The target, a hemoglobin from Chryseolinea (possibly just one domain of it): MKVNVFSRIPMENKHAYEILAEVVPHMKERPGMYFHPVNFNNLRLYMEGFITGLAWGPGEEGNREISRWLGKKVQRGSNVIWTAHVLALANDDEQKAWDLLFHYLEEFLKEKGNPPSKE

The starting design, a 65-residue minibinder: SLFEFLARMPPSFREQAQDMLVQAVRNMKANGEPPTRRELEAARAAARELFDSEEEIRRFERLLQ

Predicted starting complex, target first:
């Protein structure tokens, strides 16, 4: 029996987070299996769509959760989807945006699995 | 690998896993990134786990070629 890293997540969203956490490292290692051609725009569009397509519970959606989290993380209010925010943080440098996208997504998932005791 | 992960997906994500399997092979071909022998074996194993019919499996095998 494997330990469930997302044990504190409501049951209806647990599968979505588990799937996302397992896919992200594979996509980082081998992006050409997920989209074509390999570039930041296709990475962001694929990731946004993949997250949207996961089975989220009522009133919860992964892209919205990540967007809210990122705005707090970088102390910058956000009315844009997190992937657009990442590109802005990278100053439109697509290689930097690529690296930041995975960095923040991995950090978000880590925090969801081990939430801080006090914000 | 992606193929091994797809083979383990829960039943509620079965259709999504099937679509990802097919699209992964298409993307690898389009990107000029041929699968390794190990990846081919994993892809065949995943197809047997995910598809319900021999017709679907044979169609996938043709895609791998």
């Amino acid at each position: 029996m494997k330990v469930n890293v997302f044990s504190r997540i409501p049951m209806e969203n647990k599968h979505a987070y588990e799937i996302l956490a397992e896919v992200v490292p594979h996509m980082k290692e081998r992006p050409g299996m997920y989209f074509h051609p390999v570039n930041f725009n296709n990475l962001r569009l694929y990731m946004e769509g993949f997250i949207t397509g996961l089975a989220w519970g009522p009133g919860e959606e992964g892209n919205r959760e990540i967007s809210r989290w990122l705005g707090k993380k970088v102390q910058r209010g956000s009315n844009v989807i997190w992937t657009a925010h990442v590109l802005a943080l990278a100053n439109d440098d697509e290689q930097k945006a690529w690296d930041l996208l995975f960095h923040y997504l991995e950090e978000f998932l880590k925090e969801k699995g081990n939430p801080p005791s006090k914000e | 690998s992606l193929f091994e992960f797809l083979a383990r997906m829960p039943p509620s994500f079965r259709e999504q896993a099937q679509d990802m399997l097919v699209q992964a092979v298409r993307n690898m071909k389009a990107n000029g990134e041929p699968p390794t022998r190990r990846e081919l074996e994993a892809a065949r194993a995943a197809a047997r786990e995910l598809f319900d019919s021999e017709e679907e499996i044979r169609r996938f095998e043709r895609l791998l070629q």

The site had two main parts. On one side, the binder's first helix and the loop after it lay against target His15, Ile19, Glu22, Val23, Leu54 and Ala55. On the other, its second helix and nearby residues met the target stretch from Arg30 to His36, with several side chains gathered around Met33. All structures and outcomes here were computed, and none was tested experimentally. Each mutant was made from the best design so far, which I'll call the baseline.

The first swap was E33G. Binder Glu33, in the loop between helices 2 and 3, had formed a salt bridge with target Arg30. Against the baseline, predicted binding was weaker. The mutant could not be placed reliably on the target, so there were no new contacts to read. Glycine removes the charge and makes a loop more flexible, and either could have hurt.

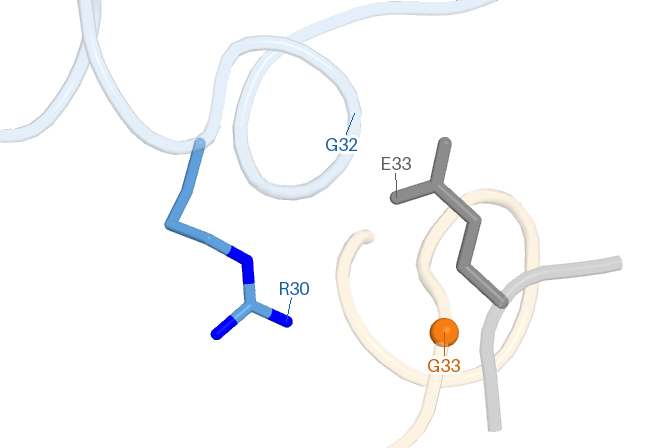
E33G near target Arg30 and Gly32, with the old side chain in gray, the new residue in orange and target residues in blue. These views use one predicted model apiece and draw its polar contacts as dashes; the description keeps to bonds found in a majority of the models.

F5R replaced a helix 1 phenylalanine that had rested against target Ile19, Glu22 and Val23. This mutant was predicted to be about as good a binder as the baseline, and it was not kept. Arg5 lay along Glu22 and hydrogen-bonded to its backbone, while binder Phe13 lost contact with target Ala55. The new polar contact may have roughly paid for the lost hydrophobic packing.

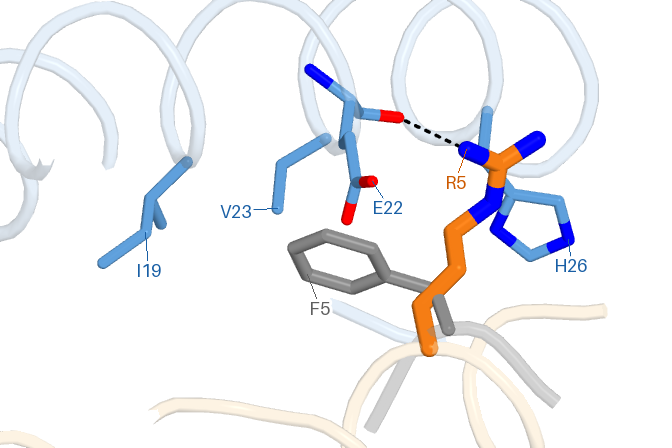
F5R with target Ile19, Glu22, Val23 and His26.

Q16N shortened a helix 2 glutamine that had hydrogen-bonded to the backbone of target Gly53. With it in place, the modelled binder roughly matched the baseline, so Gln16 stayed. Asn16 only grazed Gly53, and binder Phe13 again came off target Ala55. That hydrogen bond apparently contributed little.

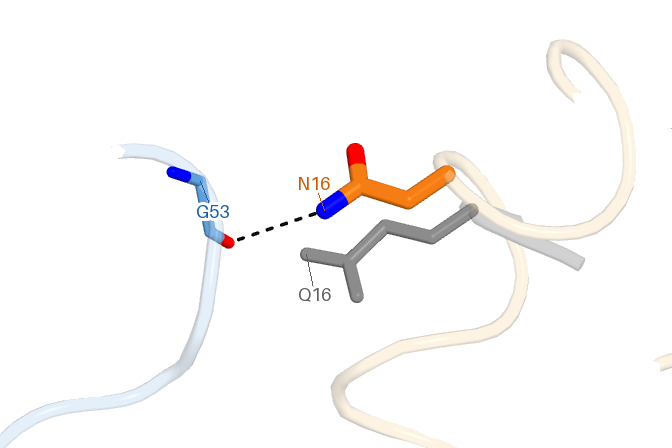
Q16N beside target Gly53.

S1T changed the binder's first residue, a serine that had just brushed target His26. The computed effect on binding was neutral, and the swap was dropped. Threonine made the same faint contact, so its extra methyl group probably found nothing to pack against.

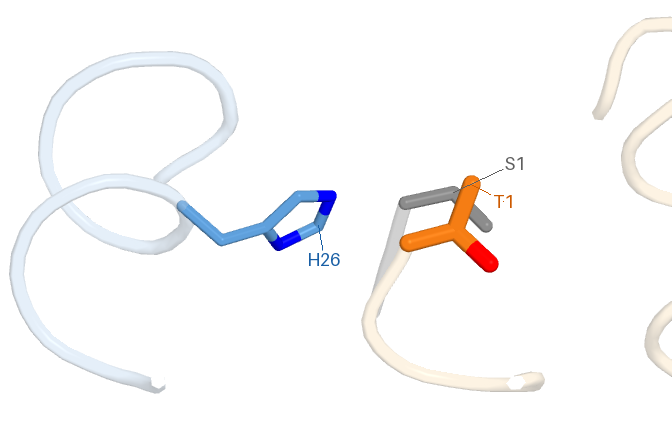
S1T beside target His26.

F13I altered the loop after helix 1, where binder Phe13 had sat against target His15, Ile19, Leu54 and Ala55. What it did, basically, was leave predicted binding as it was, and the baseline stood. Ile13 kept only the contact with Ile19, which suggested that the ring's broader packing was worth less than it looked.

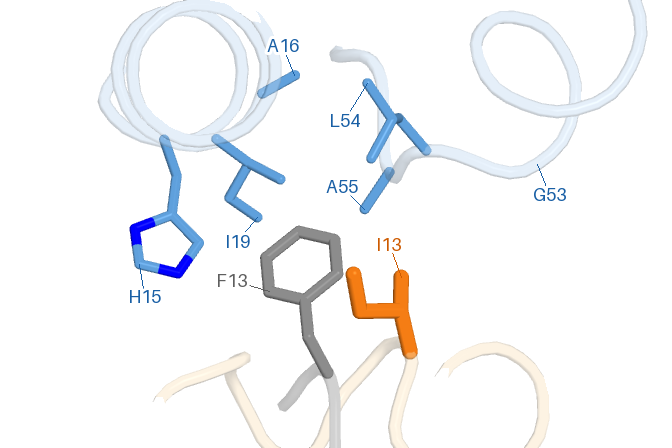
F13I among target His15, Ile19, Leu54 and Ala55.

F13R put a long, charged side chain in place of that same ring and its largely hydrophobic contacts. Compared with the baseline, the prediction was about equivalent, so Phe13 remained. Arg13 hardly reached target Ala55, and binder Met20 lost its packing against target Phe50. Here too, the phenylalanine seemed to have been adding little.

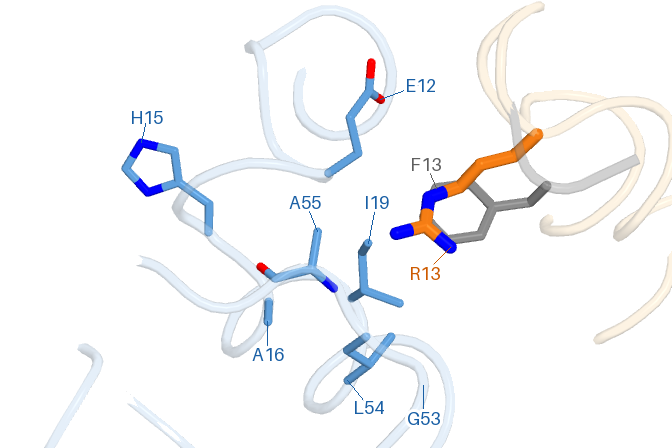
F13R with target Glu12, His15, Ile19, Leu54 and Ala55.

N27E moved to the other part of the site. Binder Asn27, on helix 2, had hydrogen-bonded to the backbone of target Met33 and Tyr34 while nestling against both and Phe35. The mutant was predicted to be a worse binder than the baseline, and no dependable bound arrangement emerged. Glutamate is longer, charged and unable to donate a hydrogen bond from its side chain, so it plausibly suited that backbone poorly.

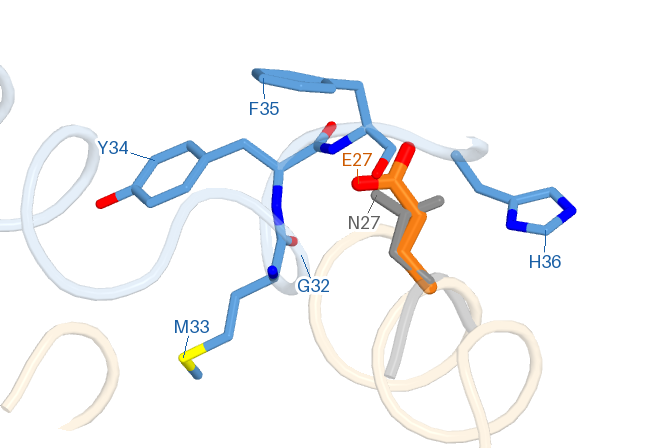
N27E overlaid on the baseline's pose, with target Gly32 through His36.

N27Q kept the amide with which Asn27 had engaged the target backbone, but added a methylene. With glutamine there, the binder underperformed the baseline in the prediction, and its position on the target was uncertain. Since the functional group was unchanged, the likely problem was reach: backbone hydrogen bonds demand a particular distance and angle.

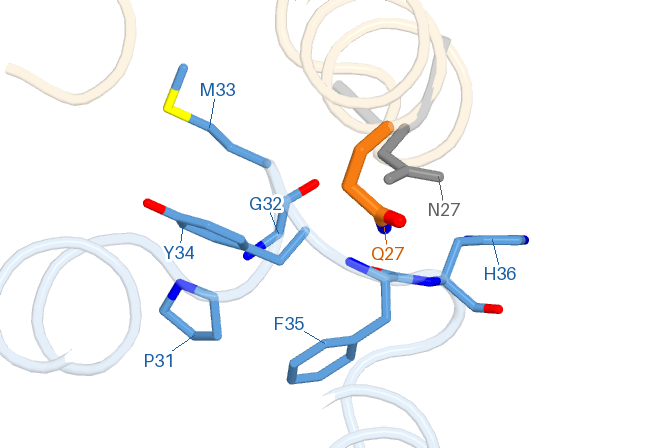
N27Q superimposed on the baseline's pose, with target Pro31 through His36.

N27F traded the same asparagine, tucked against target Met33, Tyr34 and Phe35, for an aromatic ring. The predicted effect on binding was negative, again without a trustworthy pose. Phenylalanine is bulky and its side chain cannot replace those hydrogen bonds. Taken together, the swaps here pointed to a need for a short amide, and Asn27 stayed.

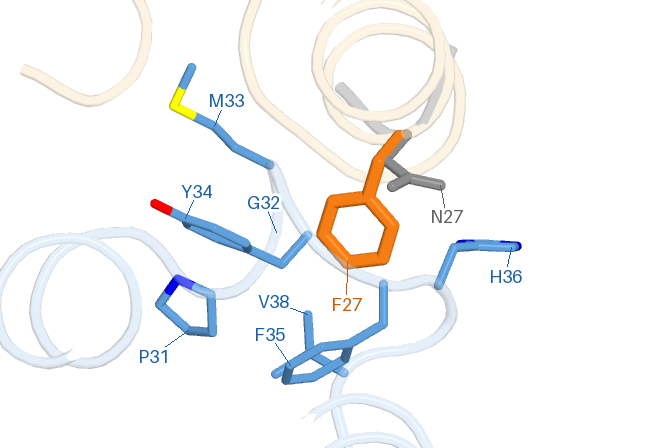
N27F laid onto the baseline's pose, with target Pro31 through His36 and Val38.

M28K changed the next residue on helix 2, a methionine that had leaned on target Met33. In short, it reduced predicted binding and was discarded. The modelled complex was too uncertain to give contacts. Lysine has a similar length, but its charged tip would probably be costly to bury beside a hydrophobic side chain.

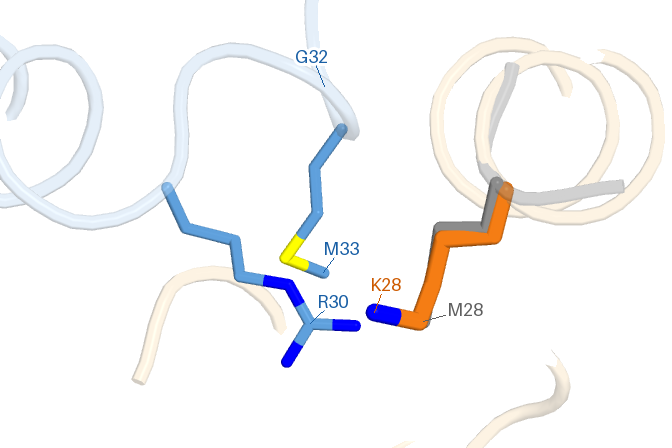
M28K overlaid on the baseline's pose, near target Arg30, Gly32 and Met33.

P35F replaced a proline in the loop before helix 3 that had made no consistent contact with the target. Against the baseline, predicted binding was stronger, and this mutant became the new baseline. Binder Phe35 packed against target Met33, as did binder Glu39. Binder Met28 also reached target Gly32, and the backbone of binder Pro34 hydrogen-bonded to target Arg30, although binder Phe13 lost target Leu54. The ring likely helped enclose Met33, and removing the proline may have let the loop settle closer.

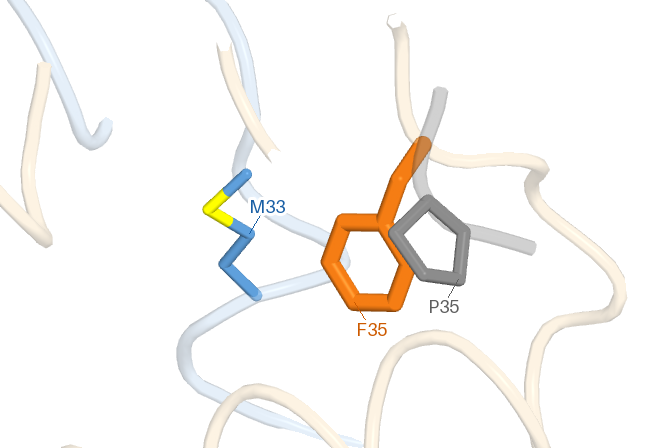
P35F beside target Met33.

E39R reversed a charge on helix 3, where binder Glu39 had paired with target Arg30 and touched Met33. This mutant was predicted to be a far worse binder than the baseline, and it had no reliable docked position. The simplest reading was that an attraction to Arg30 had become a repulsion between two arginines. Glu39 was retained.

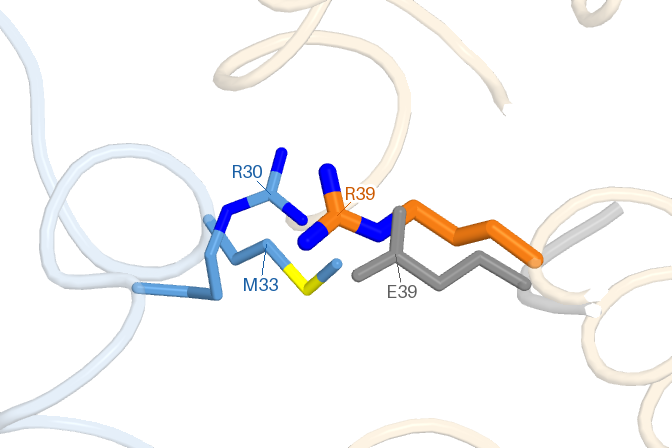
E39R superimposed on the baseline's pose, with target Arg30 and Met33.

E33Y replaced binder Glu33, the other salt bridge partner of target Arg30. With tyrosine in place, the binder fell short of the baseline in the prediction, and its placement was unclear. Both a tiny residue and a large one had now done worse here, which made the missing negative charge the likeliest common cause. Glu33 stayed too.

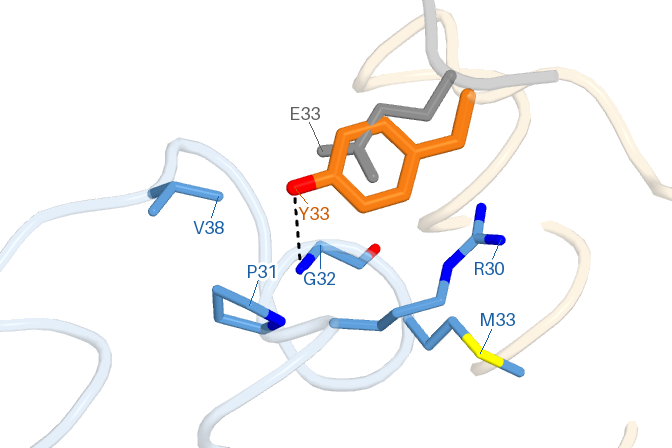
E33Y near target Arg30, Pro31, Gly32, Met33 and Val38.

L2V shortened a helix 1 leucine that had lain against target Met33 and Tyr34. The computed effect on binding was negative, so it was not carried forward. Val2 still touched both, and it added packing and a hydrogen bond from its own backbone to target His26. However, binder Met28 lost target Gly32, and binder Pro34 lost its bond to target Arg30. The shorter, beta-branched side chain may have shifted the binder toward His26 at the expense of those contacts.

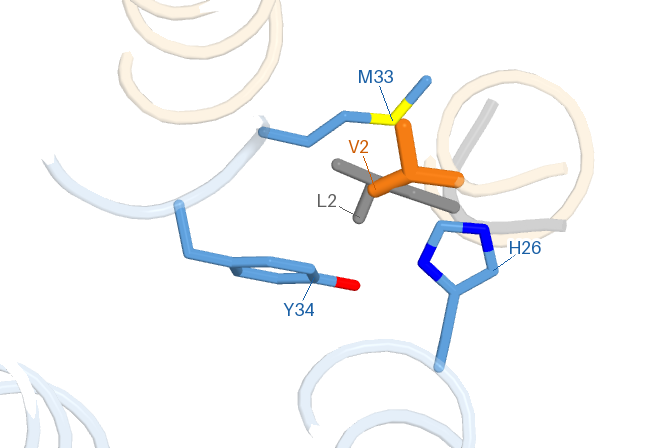
L2V with target His26, Met33 and Tyr34.

F13Y added a hydroxyl to binder Phe13, which in this baseline only skimmed target His15, Ile19 and Ala55. What it did was boost predicted binding by a large margin, and it joined P35F in the baseline. Tyr13 packed against target His15, Ile19 and Leu54 and hydrogen-bonded to the backbone of Ala55. The hydroxyl probably anchored a loosely held ring, which would also explain why the unanchored phenylalanine had been so easy to replace.

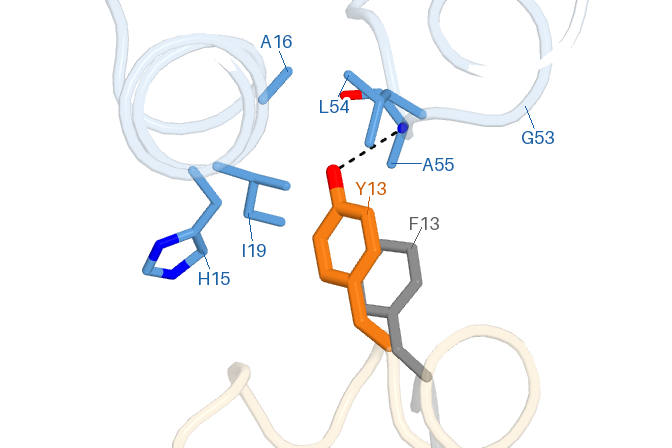
F13Y among target His15, Ile19, Leu54 and Ala55.

L2M put a longer, unbranched side chain where binder Leu2 met target Met33 and Tyr34. Relative to the baseline, predicted binding was about equivalent, and leucine stayed. Met2 held both contacts, while binder Pro10 gained target Ile19 and binder Asn27 lost its packing against target Tyr34. Methionine presumably supplied the hydrophobic reach that valine lacked.

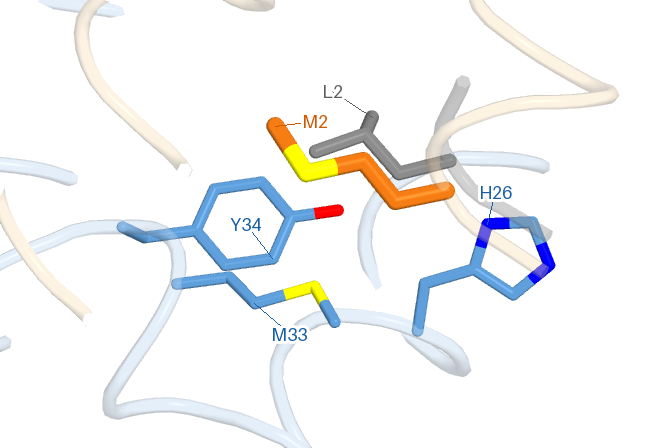
L2M with target His26, Met33 and Tyr34.

L21A trimmed a helix 2 leucine that had no persistent contact with the target. The mutant was predicted to be a better binder than the baseline, and it took over that role. Ala21 made no steady contact either, and packing was lost between binder Phe3 and target Met33 and between binder Asn27 and target Tyr34. The contacts did not explain the gain. Alanine favors helices and might have changed how the binder's own helices settled, but that is a guess.

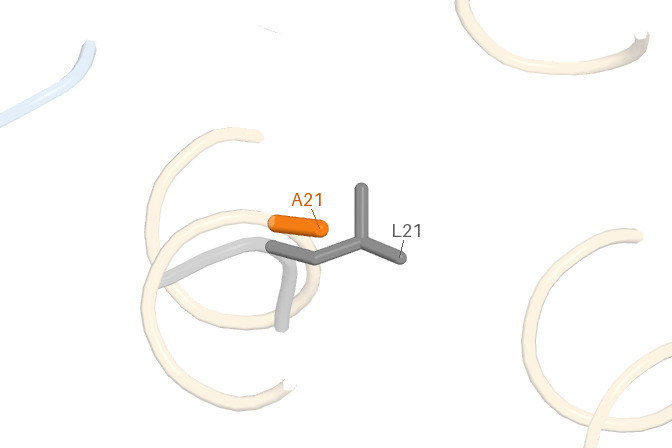
L21A, with no target residue near enough to be drawn.

Y13W enlarged the ring of binder Tyr13, which at this point rested on target Ile19 and Leu54 and hydrogen-bonded to the Ala55 backbone. With tryptophan in place, the modelled binder underperformed the baseline, so tyrosine stayed. Trp13 kept the packing but not the hydrogen bond, and binder Leu2 picked up contact with target Met33. This supported the idea that the hydroxyl mattered more than ring size.

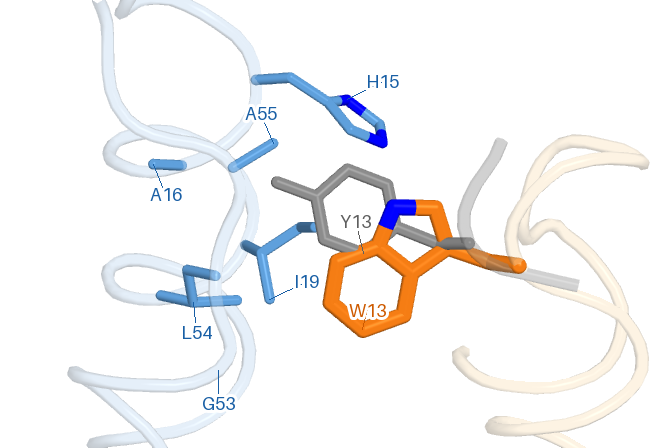
Y13W among target His15, Ile19, Leu54 and Ala55.

The best design overall carried P35F, F13Y and L21A, and it was predicted to bind far better than the start. Its sequence: SLFEFLARMPPSYREQAQDMAVQAVRNMKANGEPFTRRELEAARAAARELFDSEEEIRRFERLLQ

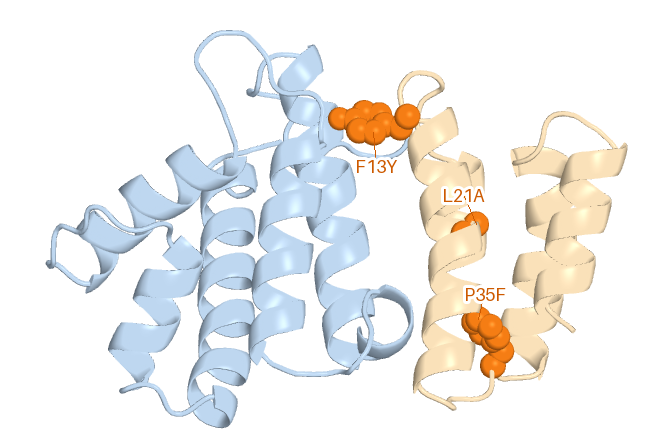
The whole final complex, with the target in pale blue, the binder in pale orange and the side chains that differ from the start as orange spheres.

For this target, the predictions favored a close fit to the stretch from Arg30 to His36. That meant acidic side chains at binder positions 33 and 39 facing target Arg30, and asparagine at binder position 27 to hydrogen-bond to the target backbone. Around target Met33 they favored hydrophobic residues, namely binder Met28 and Phe35, with leucine or methionine at position 2 beside target Tyr34. Binder Asn31 also hydrogen-bonded to this stretch, though it was never varied.

On the other side of the site, they favored tyrosine at binder position 13, able both to pack against target Ile19 and Leu54 and to bond to the Ala55 backbone. Binder positions 1, 5 and 16 tolerated the swaps tried, and alanine was preferred to leucine at 21 for reasons that remained unclear. The binder changes to avoid, by these predictions, were removing or reversing the charges facing target Arg30, putting a larger residue at 27, lysine at 28 or valine at 2, and giving up the tyrosine's hydrogen bond at 13.